The starting design is a 75-residue minibinder that lays its first strand and first helix along a helical stretch of its target, an XRE family transcriptional regulator from Arcanobacterium haemolyticum.

Target sequence: MESISEKELIQRATMQAHEDRALIAQLRSIRTSKEQSEGLTQKVVAERMGTDQSNVSRLENGQSNITMRTLREYLLSIGAGIRYTVVDYGRKIELPAQDASRKAYRAHDNSSYFKVR

Starting design: MARRRRGGDTLRFTQVLTLQAASEAEVRELGRNTIRYLEEDPDLTIRRVEVEPVDDDGRRMFEYPIFVRVEADLD

Backbone model:
Amino acid sequence: MESISEKELIQRATMQAHEDRALIAQLRSIRTSKEQSEGLTQKVVAERMGTDQSNVSRLENGQSNITMRTLREYLLSIGAGIRYTVVDYGRKIELPAQDASRKAYRAHDNSSYFKVR
Amino acid sequence: MARRRRGGDTLRFTQVLTLQAASEAEVRELGRNTIRYLEEDPDLTIRRVEVEPVDDDGRRMFEYPIFVRVEADLD
């Protein structure tokens, strides 16, 4: 395995941190959009998750390191789902241009989202 | 604490956030709310917004991709 430069590690960590903030913004947007129409407050989400409202608040403000389990519980509680695309930053191998553009298109085969009634 | 005084390397990249909902009105509202939260970060610039119908395993959904330009100070 080739070693990664410190500059590249910082770049990757920075990009991931921004992806995390964007995810939090999207999650918060879904809950608040349903707060007015369905009464989906942070308190209700916390009750559905079996946790304190303060934990939901910390999650939505980006103030906690959440586990994958916590993320899935939150998604179920707001009736939402996410799909993942995984990026391999490994060593670049030059391929014909048409082949290079197709990797992300095959990234997921999930056709369903959760809804919580 | 702002770190904008030291101009080291600046990482520039685009992220694509993809929202889906069952109706165009719902996905547009989600998109507007998401943009409102993202705009609290001055390092972000919203580049482009489009709404398109998509087929998700026989279900009609609406997709709202948000293109966000990020300029992050690495120092």

On the binder's first strand, L11, F13, Q15, L17 and L19 follow the target from Q11 to Q26. On its helix, L30, N33, T34, Y37 and L38 cover the target from A22 to T32. Binder V70 and A72 rest against target H18, while binder D9 and D56 form salt bridges with target K7 and R83. Every structure and binding effect here is a computed estimate, plausible but unmeasured.

Candidate 1 carries L30I, and it seems from the prediction to bind more strongly than the starting design. In the binder's helix, leucine touches target I30 and makes a backbone hydrogen bond to target S29, whereas isoleucine lies against S29. The whole pose shifts, so the gain may come from a reseating of the binder. L30I is kept.

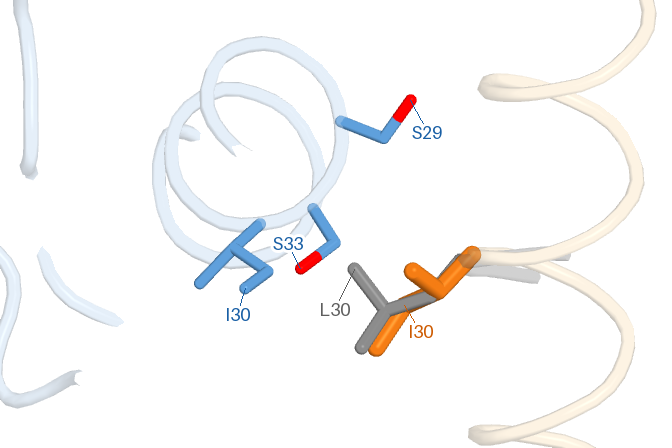
L30I near target S29, I30 and S33, with the old binder laid onto the new pose, the old side chain gray, the new one orange and target residues blue. In every panel, a dashed line is a polar contact in that particular model; only those that persist from model to model count as bonds in the text.

Candidate 2, with M1V, L44V and D57Q, is predicted to be a stronger binder than the best design so far. Loop positions 1 and 57 have no lasting contact with the target before or after. On the second strand, the shorter valine at 44 draws back from target H18, which may give that ring room, though no substitution can be credited alone. All three are kept.

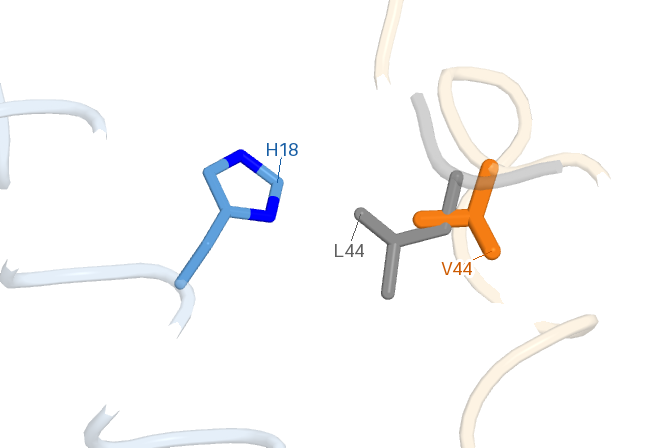
L44V beside target H18.

In candidate 3, V70I greatly weakens predicted binding. Valine on the third strand rests against target H18, and with isoleucine the binder cannot be placed reliably. The contacts do not explain so large an effect from one added methylene group. Valine stays.

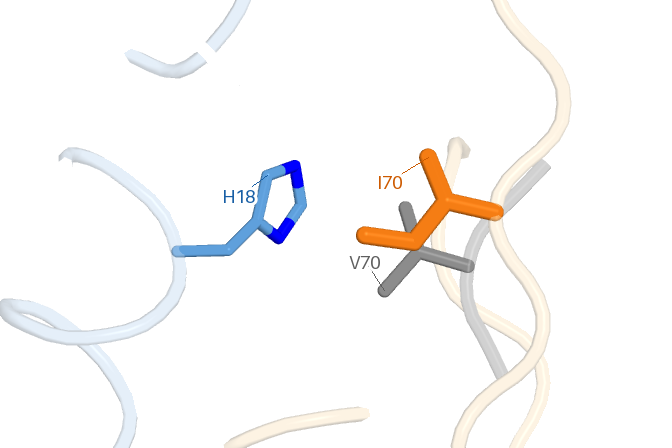
V70I beside target H18, with the variant laid onto the earlier design's pose.

Candidate 4 carries Y37P and appears, as modelled, to bind far less strongly than the best design so far. The tyrosine lies across target A25, R28 and S29 and hydrogen-bonds to T32, while the proline variant finds no dependable position. Proline removes both the aromatic ring and a backbone NH, probably disturbing the binder's helix as well. It is dropped.

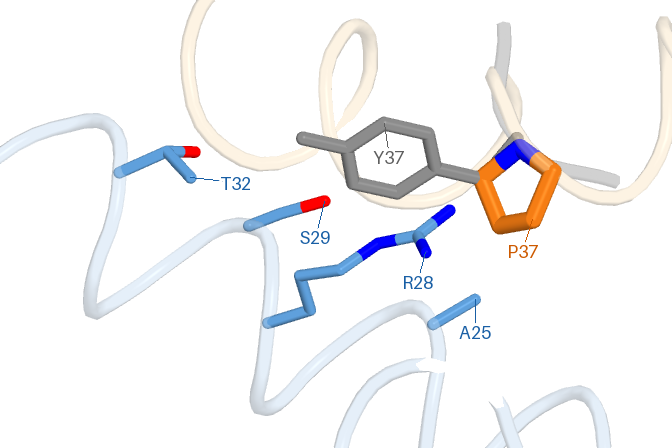
Y37P near target A25, R28, S29 and T32, with the variant laid onto the earlier design's pose.

Candidate 5, combining F13Y and V70I, is computed to be a much weaker binder. Beforehand, binder F13 touches target M15 and shares target H18 with binder V70. With both side chains enlarged, the placement is too uncertain to read contacts from. Since V70I alone does similar harm on this design, the result says little about F13Y. The pair is dropped.

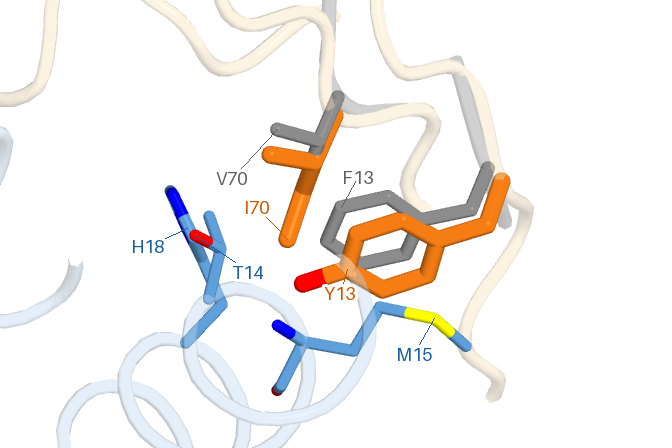
F13Y and V70I near target T14, M15 and H18, with the variant laid onto the earlier design's pose.

In candidate 6, A22P improves predicted binding. This binder loop position has no steady hold on the target with either residue, but binder L19 picks up contact with target Q26. Proline restricts the backbone and may steady the loop that follows the first strand. A22P is kept.

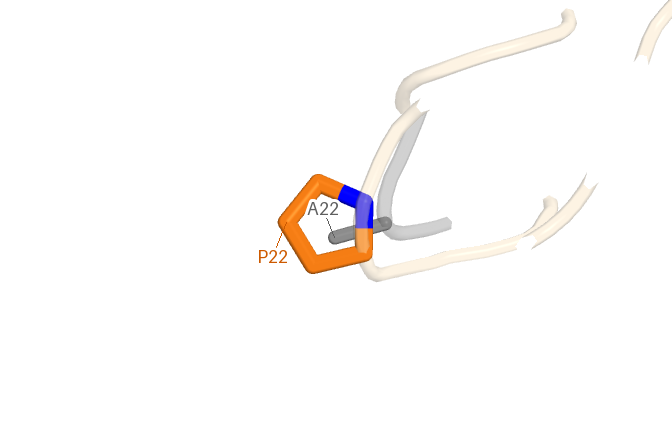
A22P, with no target residue close enough to draw.

Candidate 7 carries D9N and seems, by prediction, to bind about as strongly as the best design so far. At this stage the loop aspartate only grazes target K7, as does asparagine, so losing the charge presumably costs little. D9 stays.

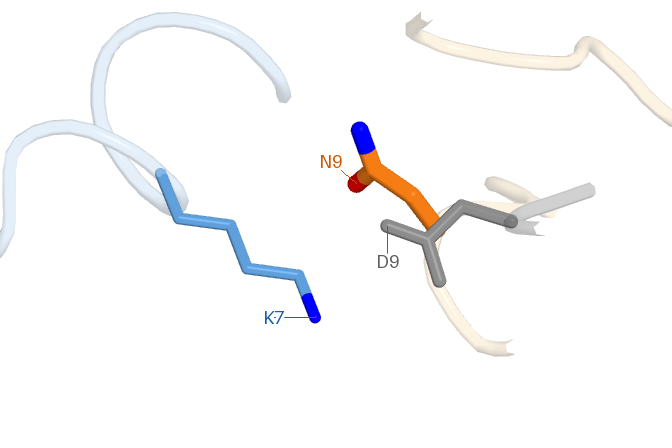
D9N beside target K7.

Candidate 8, V70I on the design that now has P22, is no different in predicted binding. Isoleucine meets target H18 as valine does, while binder D41 loses contact with target Y113. The contrast with candidate 3 suggests that tolerance at position 70 depends on the rest of the binder. The substitution is not kept.

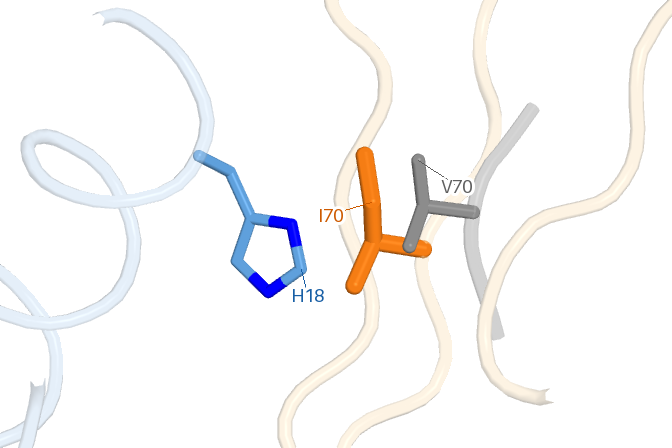
V70I next to target H18.

In candidate 9, F13N sharply weakens modelled binding. Phenylalanine on the first strand spans target M15 and H18, whereas asparagine reaches only M15. The pose shifts, binder L11 trades target Q11 for M15, and binder D41 leaves target Y113. A small polar amide is probably a poor replacement for a broad ring against methionine. F13N is dropped.

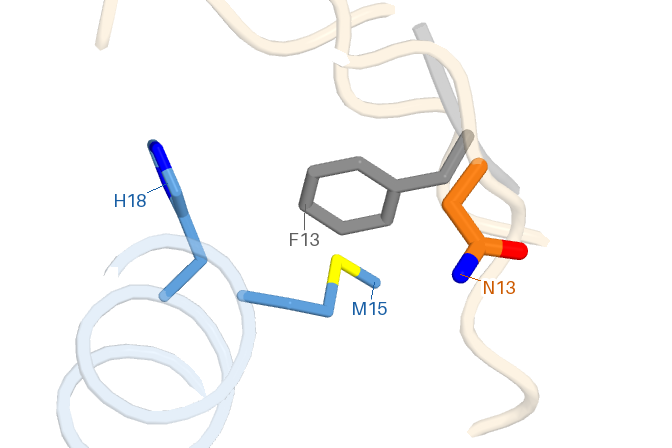
F13N beside target M15 and H18.

Candidate 10 carries D9E, L19V and D41R, and the prediction suggests that it binds far less strongly. Binder E9 forms a salt bridge with target K7, and position 19 moves from target Q26 to target I30. Binder D41 lies against target Y113, whereas arginine there hydrogen-bonds to target H108 and brings its positive charge close to target R21. Elsewhere, binder Q15 and T18 gain hydrogen bonds and T34 loses target A25. Charge repulsion is a plausible cause, though it is not tested alone. None of the three is kept.

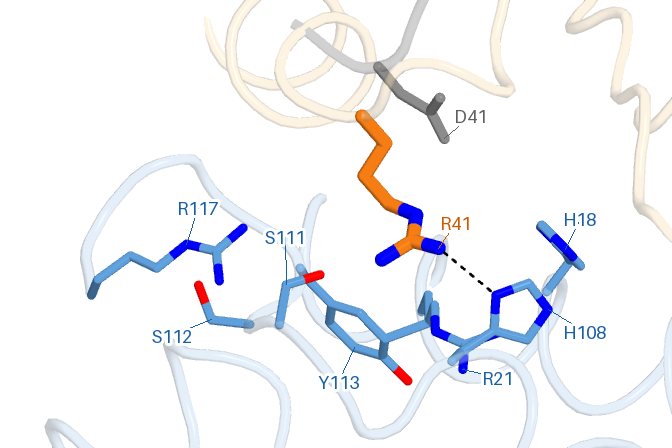
D41R among target H18, R21, H108, S111, S112, Y113 and R117.

Candidate 11, with F13Y and L17V on the first strand, is predicted to be a stronger binder than the best design so far. Tyrosine keeps target M15 but leaves H18, and valine retains leucine's contacts with target A22 and Q26. Binder Q15 exchanges packing against target H18 for a hydrogen bond to its backbone, and binder T18 and N33 gain backbone hydrogen bonds to target Q26 and S29. Together the substitutions may let the binder settle closer, and both are kept.

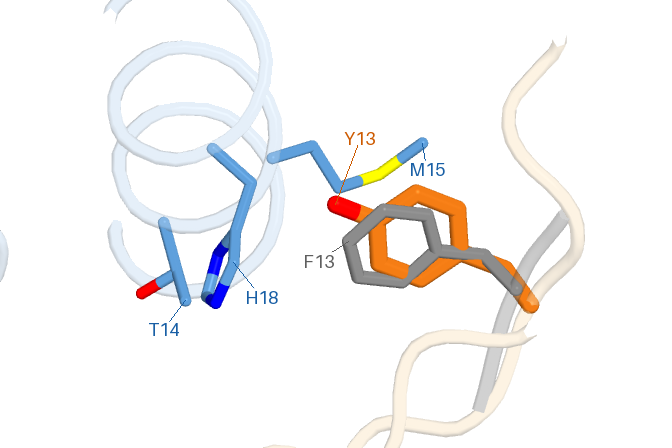
F13Y near target T14, M15 and H18.

In candidate 12, Q15Y weakens predicted binding. Glutamine, in the middle of the first strand, hydrogen-bonds to target E19 and the backbone of H18. Tyrosine lies against target E19 and A22 without either bond. Binder V17, E40 and D43 also lose their links to target A22, R28 and H18, respectively. The site seems to suit a slim amide better than a bulky ring, and Q15 stays.

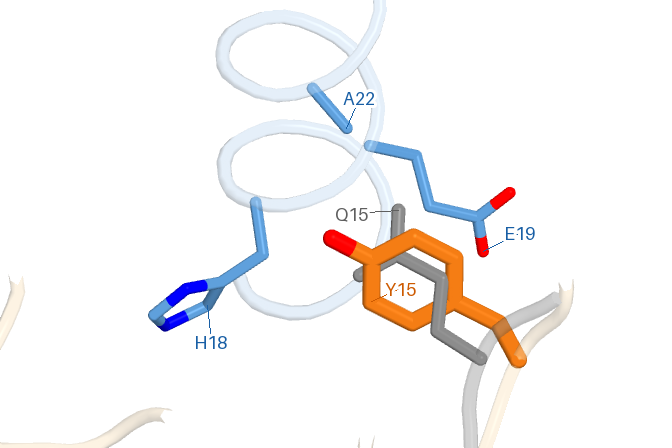
Q15Y near target H18, E19 and A22.

Candidate 13 carries Y13F and V17D and appears, as computed, to bind far less strongly. The contacts of binder Y13 with target M15, and of V17 with target A22 and Q26, give way to an unreliable placement. Phenylalanine serves at 13 in earlier designs, so suspicion falls on aspartate, a poor strand former that would bury a charge against alanine. Both substitutions are dropped.

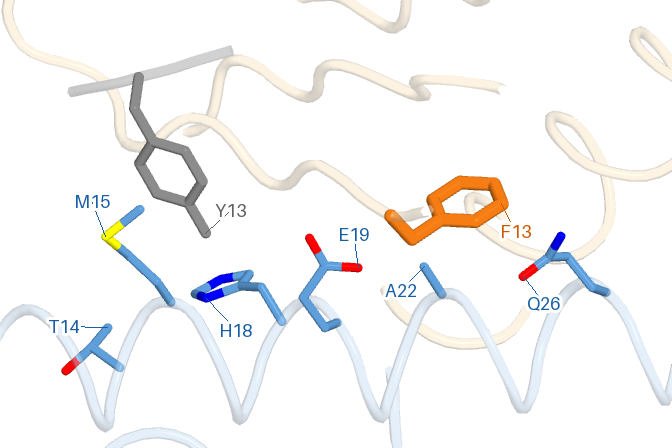
Y13F near target T14, M15, H18, E19, A22 and Q26, with the variant laid onto the earlier design's pose.

Candidate 14, V70I in the presence of Y13 and V17, is indistinguishable from the best design so far in predicted binding. Either side chain rests against target H18, so the extra bulk apparently adds nothing. Valine stays.

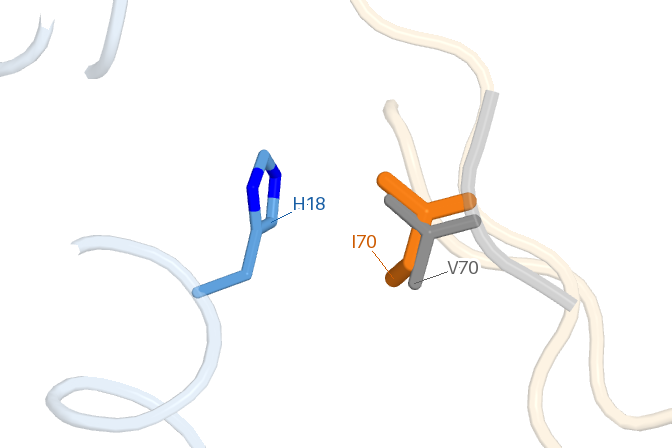
V70I alongside target H18.

In candidate 15, D9N, Y37W and D43M together greatly weaken modelled binding. Asparagine still touches target K7 but cannot form the salt bridge. Tryptophan keeps target A25 and R28 while losing S29 and the hydrogen bond to T32, and methionine in the loop only brushes target H18, to which aspartate hydrogen-bonds. Binder Q15, V17 and N33 lose contacts too. The missing hydrogen bonds at 37 and 43 are likely causes, but cannot be separated. All three substitutions are dropped.

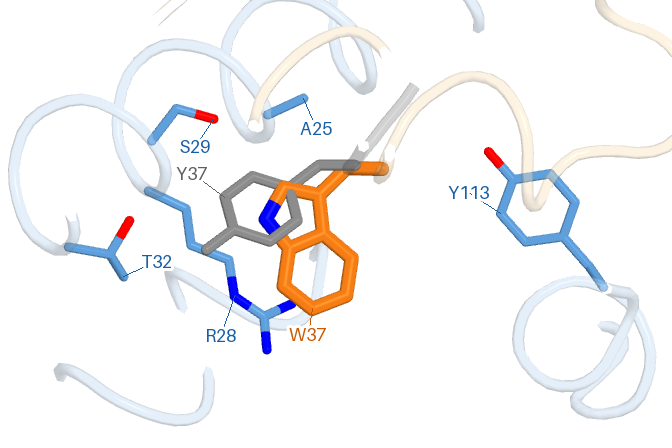
Y37W near target A25, R28, S29, T32 and Y113.

Candidate 16 carries R6K and S23T and is expected to bind about as strongly as the best design so far. Both are conservative changes in binder loops that make no lasting contact with the target before or after. Neither is kept.

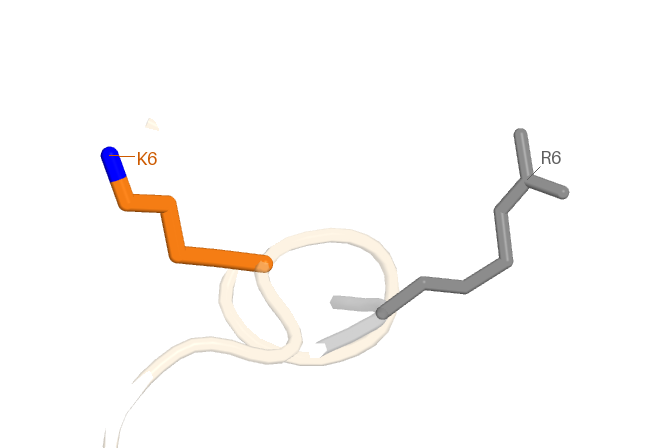
R6K, with the old binder laid onto the new pose and no target residue close enough to draw.

Candidate 17, with Y37F, D43H and E52G, is predicted to be a much weaker binder. Phenylalanine covers the same target residues as tyrosine but lacks the hydroxyl that bonds to T32, and histidine at 43 reduces the hydrogen bond with target H18 to a glancing touch. Binder N33 loses its bond to target S29, and T34 leaves target Q26. The same polar links at 37 and 43 vanish as in candidate 15, which suggests that they matter. However, glycine at 52, though off the interface, could also loosen the second strand. None of these is kept.

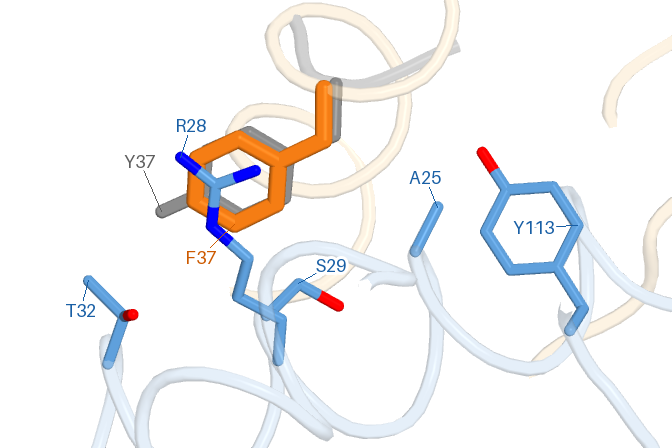
Y37F near target A25, R28, S29, T32 and Y113.

In candidate 18, R47L has essentially no effect on predicted binding. Neither residue at this second-strand position engages the target steadily, and a new contact between binder L19 and target I30 brings no evident benefit. R47 stays.

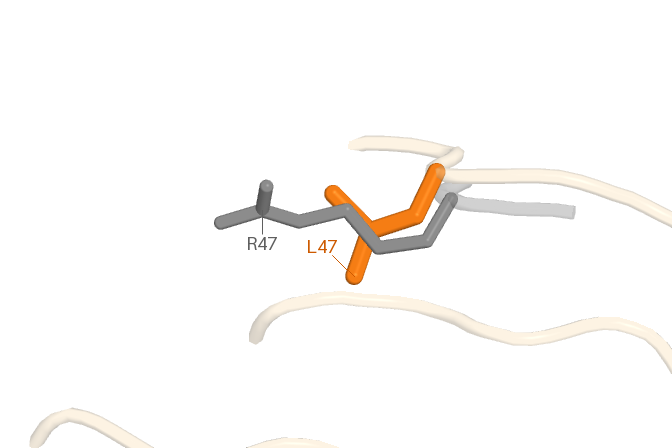
R47L, with no target residue close enough to draw.

Candidate 19 carries D9N and seems, as modelled, to bind about as strongly as the best design so far. Here aspartate does form a salt bridge with target K7, which asparagine merely skims. That bridge, at the edge of the interface, probably contributes little. D9 stays.

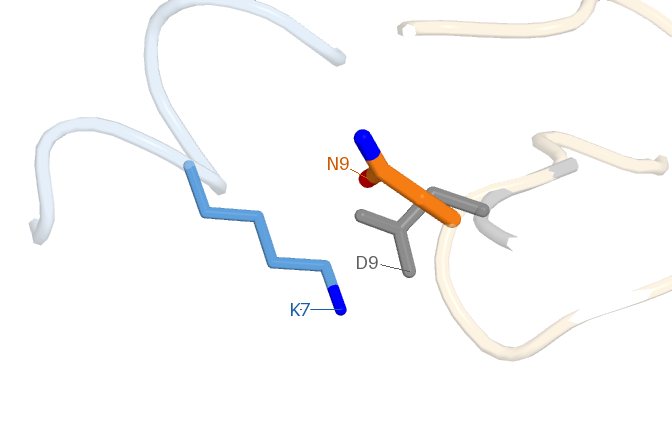
D9N next to target K7.

The best design overall is candidate 11, which carries M1V, F13Y, L17V, A22P, L30I, L44V and D57Q. It is predicted to bind far better than the starting design, with a confidently modelled interface.

Final sequence: VARRRRGGDTLRYTQVVTLQAPSEAEVREIGRNTIRYLEEDPDVTIRRVEVEPVDDQGRRMFEYPIFVRVEADLD

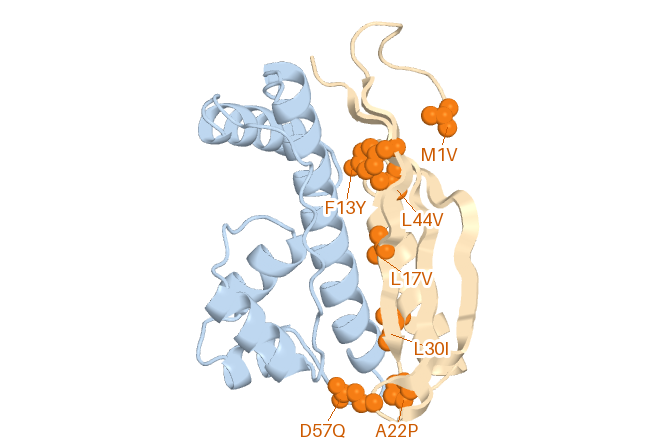
The whole final complex, with the target pale blue, the binder pale orange and side chains that differ from the start as orange spheres.

Against this target, the predictions favor a strand and a helix that combine close packing with well-placed hydrogen bonds. On the binder's strand, they favor an aromatic ring at 13 against target M15, glutamine at 15 bonding to target H18 and E19, and a hydrophobic residue at 17 against target A22 and Q26, with Y13 and V17 the best pairing tried. On the helix, they favor isoleucine at 30 and tyrosine at 37, its hydroxyl reaching target T32, while the unchanged T34 and L38 cover target A25. Acidic binder residues E40, D41 and D43 complement target R28, R21 and H18, and proline at binder position 22 appears to help indirectly.

The predictions disfavor proline at helix position 37, a small polar residue at 13 and a bulky ring at 15. Less certainly, because the substitutions come in groups, they argue against a charge at 17, a positive residue near target R21, and giving up the hydrogen bonds at 37 and 43. At binder position 70 they favor keeping valine, since isoleucine is neutral at best.